# A minibinder for pyridoxine/pyridoxamine 5'-phosphate oxidase from Bacteroidota

Target sequence: MKNIADLRKEYTKGALEPNLLGDTPLPVFSSWFSQALESEVLEVNAMILSSVNALGRPSSRVVLLKDITENGIIFYTNYQSRKGLELESNPFVSVVFYWAELERQVRMEGQVRKVSEADSDAYFYSRPRISQAGAVVSNQSRVIPDRQALDDKMDTLMTDTSIKIQRPNHWGGYEIVVDRVEFWQGRPGRVHDRALYEKEDGAWIKSRLSP

Starting binder: QRRFRVDAELKRRIREVIAQAGHVNHDILRFKIKELIKEANKDNPDLYFVSNRELFEVLKEIGRERFDDD

The two are predicted to dock like this:
Amino acid sequence: MKNIADLRKEYTKGALEPNLLGDTPLPVFSSWFSQALESEVLEVNAMILSSVNALGRPSSRVVLLKDITENGIIFYTNYQSRKGLELESNPFVSVVFYWAELERQVRMEGQVRKVSEADSDAYFYSRPRISQAGAVVSNQSRVIPDRQALDDKMDTLMTDTSIKIQRPNHWGGYEIVVDRVEFWQGRPGRVHDRALYEKEDGAWIKSRLSP
Amino acid sequence: QRRFRVDAELKRRIREVIAQAGHVNHDILRFKIKELIKEANKDNPDLYFVSNRELFEVLKEIGRERFDDD
Repeated sequence: MKNIADLRKEYTKGALEPNLLGDTPLPVFSSWFSQALESEVLEVNAMILSSVNALGRPSSRVVLLKDITENGIIFYTNYQSRKGLELESNPFVSVVFYWAELERQVRMEGQVRKVSEADSDAYFYSRPRISQAGAVVSNQSRVIPDRQALDDKMDTLMTDTSIKIQRPNHWGGYEIVVDRVEFWQGRPGRVHDRALYEKEDGAWIKSRLSP
Repeated sequence: QRRFRVDAELKRRIREVIAQAGHVNHDILRFKIKELIKEANKDNPDLYFVSNRELFEVLKEIGRERFDDD
């Protein structure tokens, strides 16, 4: 069995040198994500998603990373939730991964686009029945008289397995197509390393940011 | 190329990852399985080609087996 504490120490010892990172950011992010998985970072796939509504006001919440693609990252949501409605009116987002155990952050910016219906189906039906039922129950009620009505609908779906649960039309995935990614590595002495990737005219430009 | 990408040996190793992981959420489990596939392919990148849809189907099948016992 690997010694996780030694792995964490090794990951936080090195300088973050932009010259030693790859030319594009998503393979670098995949590598950092793998290291976080290996180090048992708590809630490794949690990210703070910030969106901007039609009036220009930002809001944030935690969402869960579900996949890394060649263009960005994917999460799933109810398109008719408050978050979903905000993203429909303004697709620009930012996300932050914070891996405190490794003294690391990853910051991304980009625009959302809906994933295909086929991809949303594949993910939805891969989930346990209780999760599928939860997505249906929350989607069917906008005005709910009490918790008991939710509990009753859930019990019906879970008890009567002859009911085929279908993916709601407004439950699905967004891909965040990234155009700016920053890697942040904490160091002893408060001089932290920051590597920035920005997409310009279809090409990634790599630089080091001053703290 | 459309061939059998997930063979019995890969499924066996996936079940070992699931058994060792215990009560982790499905997202973390899925990412751990992706790491398993990457490691298995390090010397031969074409050894296992598993699409996201195929991975989801394998996880659905294995999850059905585990949940029916729980």

Nothing here was measured: all structures and effects on binding are computed predictions.

## Phe31Asp

Phe31Asp, in the binder's second helix, was predicted to weaken binding. The parent's ring lay against target Phe33, Leu37, Leu65, Lys66 and Asp67, whereas the variant could not be placed reliably. A short carboxylate was probably a poor match for this largely hydrophobic patch, especially beside another aspartate.

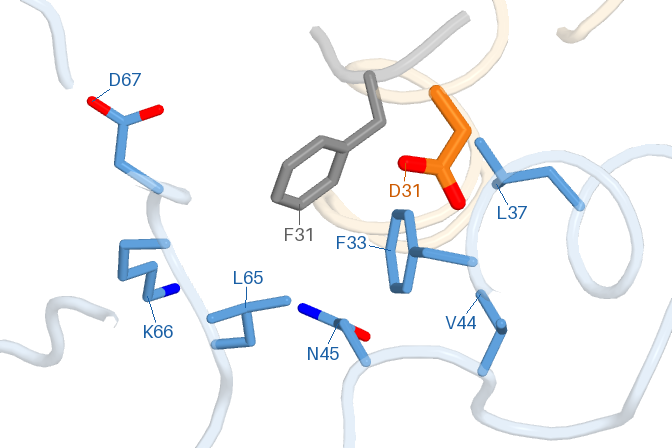
Phe31Asp overlaid on the parent's pose near target Phe33, Leu37 and Leu65, with the old side chain gray, the new one orange and target residues blue. The close-ups each come from a single predicted structure, whose polar contacts are dashed; the text goes by what most predictions agree on, which may be fewer bonds.

## Asp27Glu

Predicted affinity decreased with Asp27Glu, also in helix 2. Binder Asp27 had formed a salt bridge with target Lys66 and a hydrogen bond to Asn45. The variant's pose was uncertain, but since glutamate kept the charge, its extra length may have been the problem.

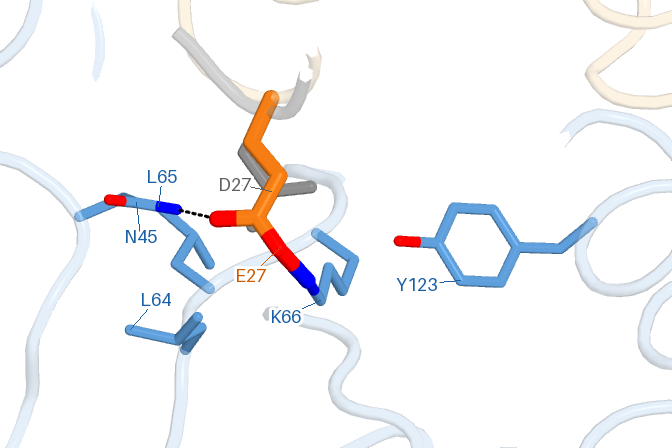
Asp27Glu with target Asn45, Lys66 and Tyr123.

## Lys60Asn

Lys60Asn, in helix 3, scored level with the parent. The lysine had rested against target Ser126. No dependable pose emerged for the variant, though the outcome suggested that this contact contributed little.

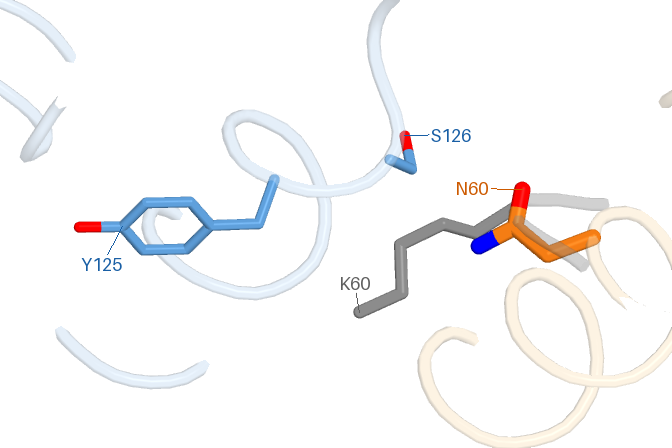
Lys60Asn beside target Tyr125 and Ser126.

## Ile28Phe and Arg53Trp

Together, Ile28Phe and Arg53Trp were predicted to be harmful. Binder Ile28 had packed against target Leu37 and Asn45, while Arg53 had paired with target Asp119. Tryptophan could not keep that salt bridge, and phenylalanine might have crowded its site, but the docking was unresolved and neither mutation could be blamed individually.

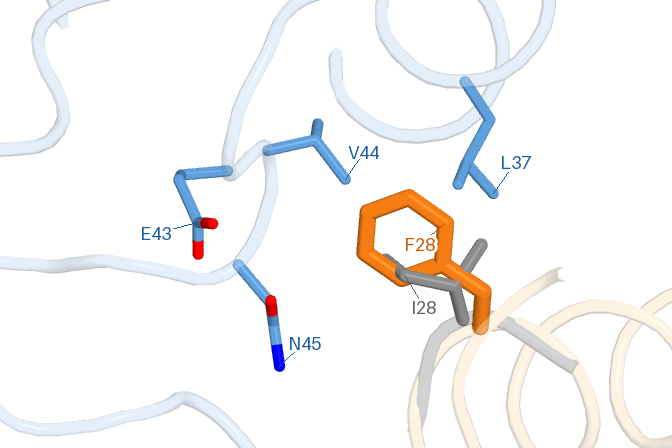
Ile28Phe near target Leu37, Val44 and Asn45.

## Phe31Gln

Phe31Gln scored below the parent. The ring's contacts around target Phe33 and Leu65 gave way to an ill-defined pose. Glutamine is neutral, so the trouble at this position probably went beyond aspartate's charge to the loss of the ring itself.

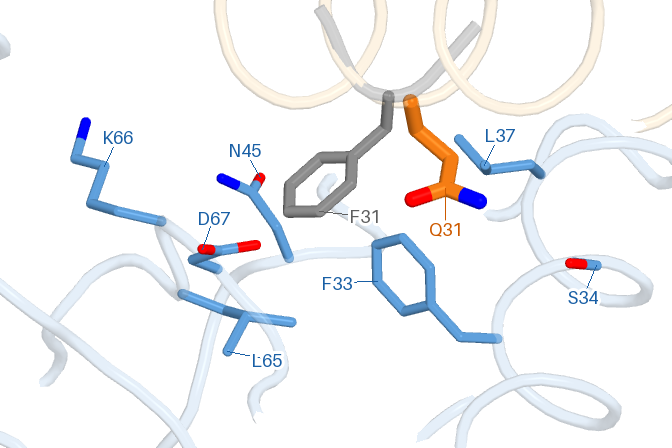
Phe31Gln overlaid on the parent's pose near target Phe33, Leu37 and Leu65.

## Phe67Leu

Phe67Leu, near the end of helix 3, was predicted to be harmless. Neither side chain touched the target consistently. Elsewhere, binder Arg30 came close to the like-charged target Lys66, at no evident net cost. The parent was retained.

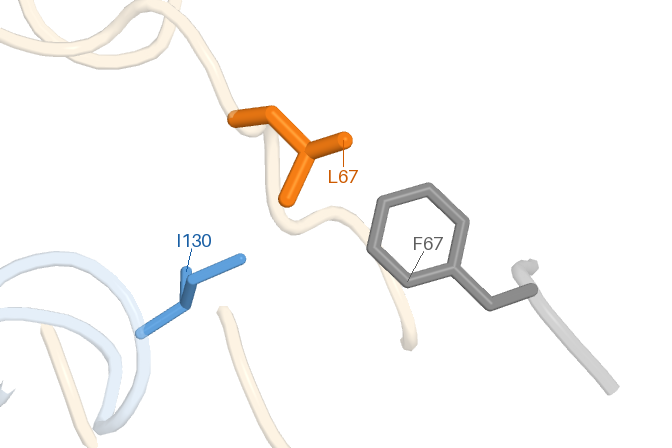
Phe67Leu near target Ile130, with the parent overlaid on the variant's pose.

## Phe31Leu

With Phe31Leu, predicted affinity decreased. Leucine preserved hydrophobicity, yet the variant had no trustworthy pose. I inferred that spanning the patch from target Phe33 to Asp67 took the breadth of a flat ring.

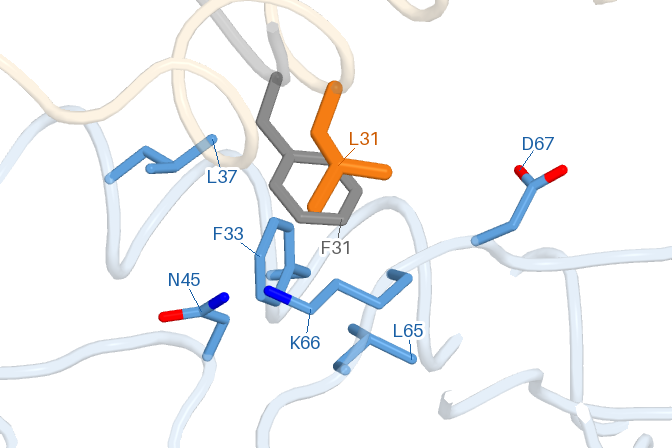
Phe31Leu among target Phe33, Leu37, Leu65 and Asp67.

## Lys60Ser and Phe67Tyr

Combining Lys60Ser with Phe67Tyr left predicted binding about the same. Binder Lys60 had touched only target Ser126, and Phe67 had no regular partner. The variant's placement was doubtful, but the result fitted the earlier tolerance at both positions. Neither mutation was kept.

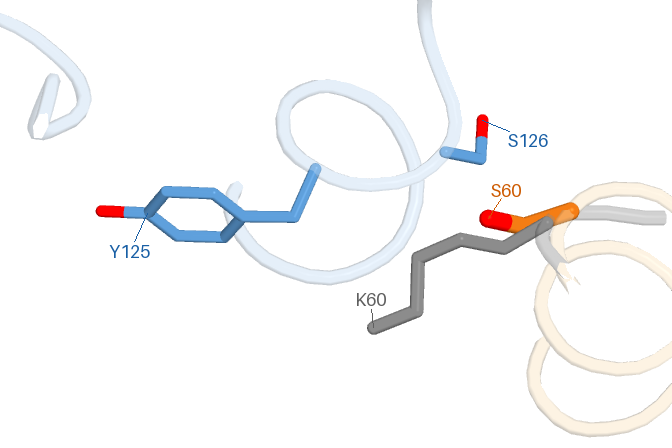
Lys60Ser beside target Tyr125 and Ser126.

## Asp27Asn

Asp27Asn was inferior by the score. Asparagine has nearly the shape of aspartate but cannot form its salt bridge with target Lys66, and the model did not settle on a pose. Taken with the glutamate variant, this suggested that both charge and short reach mattered.

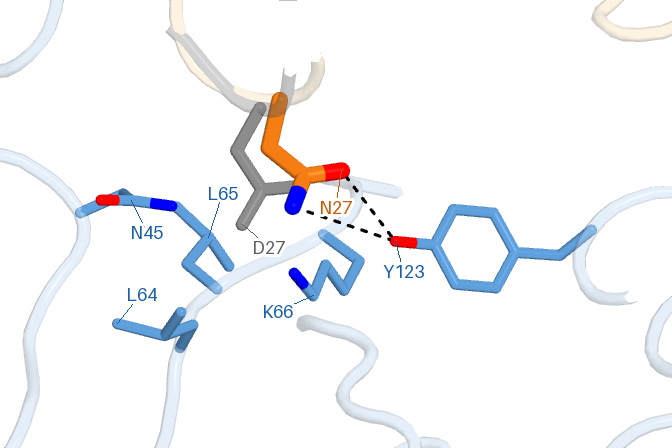
Asp27Asn with target Asn45, Lys66 and Tyr123.

## Arg30Phe and Glu35Phe

Arg30Phe and Glu35Phe, both in helix 2, were together predicted to strengthen binding, and this variant became the parent. Binder Arg30 had hydrogen-bonded to the backbone of target Lys66; Phe30 instead leaned on target Asp67. Binder Glu35 had hydrogen-bonded to target Ser34, whereas Phe35 spread across Ser30, Phe33, Ser34 and Leu37 of that target helix. Binder Phe31 also reached target Ile68.

Covering more hydrophobic surface plausibly outweighed the lost hydrogen bonds, and removing a positive charge near target Lys66 may have helped. Neither mutation was tested alone.

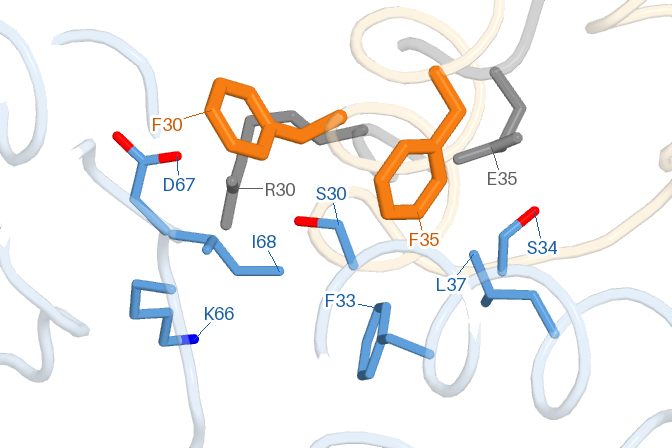
Glu35Phe and Arg30Phe against target Phe33, Ser34, Leu37 and Asp67.

## Phe31Ile and Lys34Leu

Predicted affinity decreased sharply when Phe31Ile was paired with Lys34Leu. The pair removed both the ring lying between target Phe33 and Ile68 and binder Lys34's salt bridge to target Asp67, and no reliable pose remained. Either loss could have mattered, and their shares could not be separated.

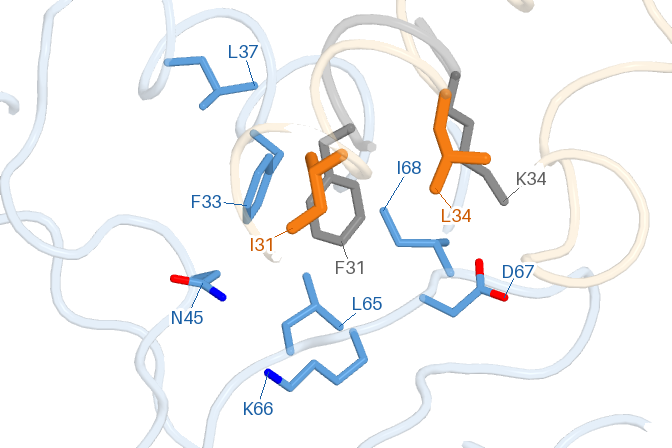
Phe31Ile and Lys34Leu near target Phe33, Leu65, Asp67 and Ile68.

## Tyr48Leu

Tyr48Leu, in the loop before helix 3, scored far above the parent and replaced it. The tyrosine had made no lasting target contact, and leucine only grazed target Pro27, too little to explain the gain.

The larger changes lay elsewhere. Binder Phe49 gained packing against target Leu26, binder Ile28 against target Asn45, and binder Asp27 switched its hydrogen bond from target Asn45 to Tyr123. Meanwhile binder Phe30 left target Asp67, and binder Phe35 left target Ser30. The smaller loop residue may have let the whole binder seat differently.

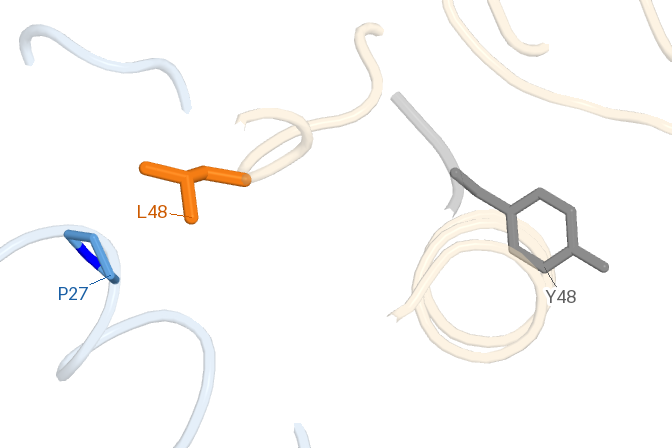
Tyr48Leu near target Pro27, with the parent overlaid on the variant's pose.

## Phe49Trp

Phe49Trp, at the next loop position, was predicted to weaken binding. Both rings packed against target Leu26, Pro27, Ile68, Thr69 and Glu70, so the contacts did not explain the loss. The larger indole may simply have fitted less comfortably.

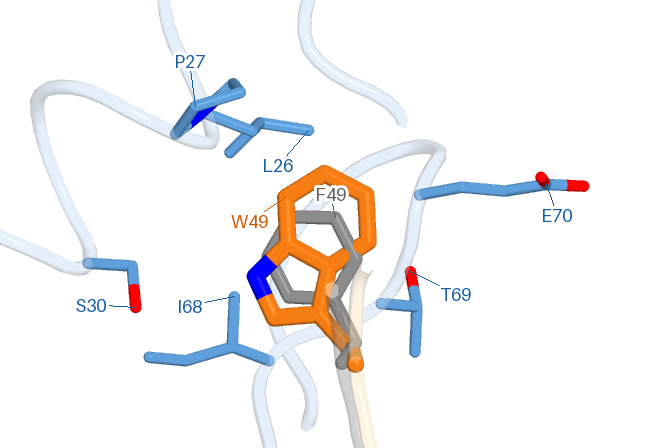
Phe49Trp against target Leu26, Pro27, Ile68, Thr69 and Glu70.

## Phe31Tyr

Phe31Tyr was predicted to be very harmful. Tyrosine hydrogen-bonded to target Ser30 and Ser34 and packed against Phe33 and Leu37, but gave up phenylalanine's contacts along target Leu65 to Ile68. Binder Phe35 also lost its hold on target Phe33 and Leu37. The hydroxyl apparently drew the ring toward the serines, buying hydrogen bonds at the expense of packing at both positions.

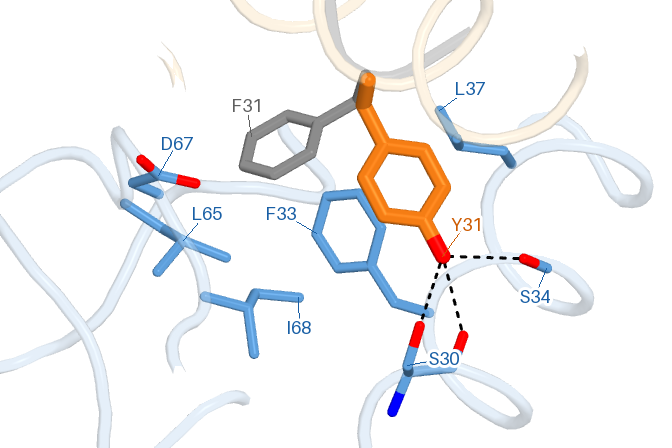
Phe31Tyr with target Ser30, Phe33, Ser34 and Leu37.

## His26Ala

His26Ala, in helix 2, made no appreciable difference to predicted affinity and was not adopted. Histidine had rested on target Pro128, while alanine found no consistent partner, so that contact seemed dispensable.

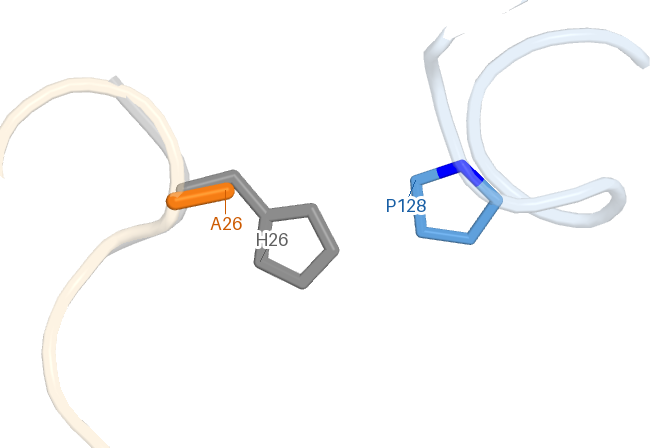
His26Ala beside target Pro128.

## His26Ala and Phe67Leu

The combination of His26Ala and Phe67Leu scored alongside the parent, which stayed in place. Binder Ala26 traded histidine's contact with target Pro128 for a faint brush with Arg127, and binder position 67 remained unengaged.

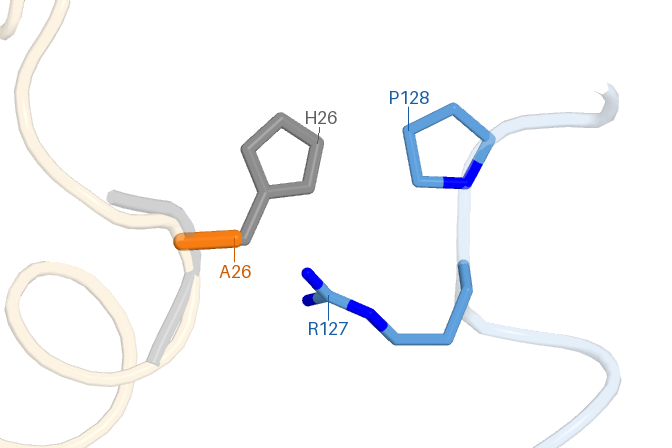
His26Ala near target Arg127 and Pro128.

## Phe67Leu

Phe67Leu alone, now on the current parent, was predicted to be harmless and was not carried forward. Neither residue held a target contact, which probably explained the indifference.

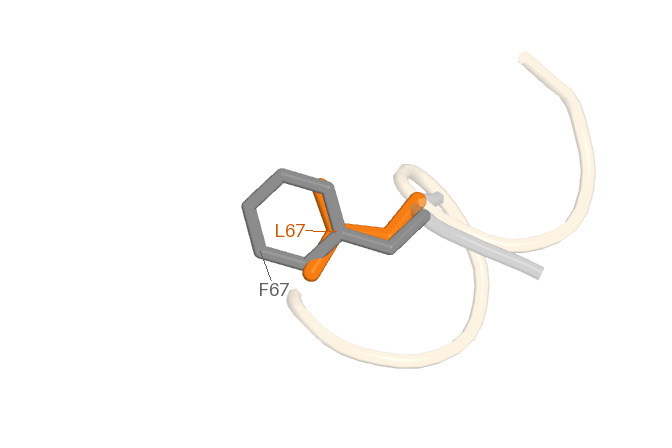
Phe67Leu, with no target residue close enough to draw.

## The best design

The best design carried Arg30Phe, Glu35Phe and Tyr48Leu. It scored far above the starting binder, and its interface was predicted with confidence.

Final binder: QRRFRVDAELKRRIREVIAQAGHVNHDILFFKIKFLIKEANKDNPDLLFVSNRELFEVLKEIGRERFDDD

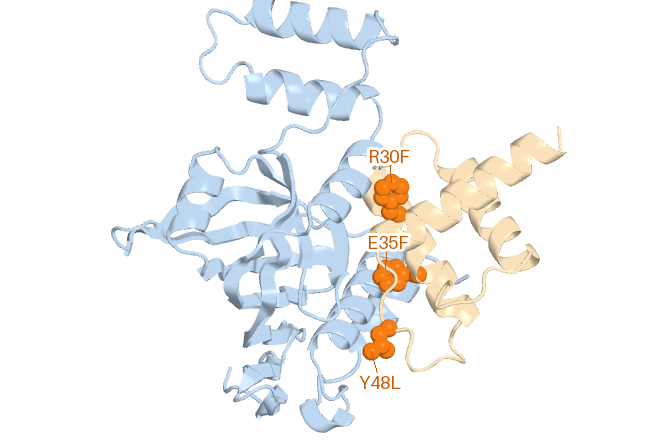
The final complex, with the target pale blue, the binder pale orange and the side chains changed from the start as orange spheres.

## What the predictions favored

The predictions favored a hydrophobic core of binder phenylalanines. Phe31 bridged target Phe33 and the stretch from Leu65 to Ile68, and every replacement tried scored lower, whether charged, polar, aliphatic or hydroxylated. Phe49 covered target Leu26, Pro27 and Ile68 to Glu70, and was preferred to tryptophan. Phe35 lay on target Phe33, Ser34 and Leu37, although its benefit was never separated from that of Phe30, which ended without a steady contact. Leucine was strongly preferred to tyrosine at binder position 48, probably indirectly.

Around that core, binder position 27 favored a short acid facing target Lys66 and Tyr123. Binder Lys34 and Arg53 paired with target Asp67 and Asp119, and binder Ile28 packed against target Leu37 and Asn45; these three were changed only in double mutants, which scored lower. Binder Asn52, hydrogen-bonded at target Lys66 and Asp67, and Phe56, against target Ala122, Tyr123 and Ser126, went untested. Binder positions 26, 60 and 67 tolerated the substitutions tried.

The changes to avoid, by these predictions, were lengthening or neutralizing binder Asp27, enlarging Phe49, and disturbing Phe31, even for extra hydrogen bonds.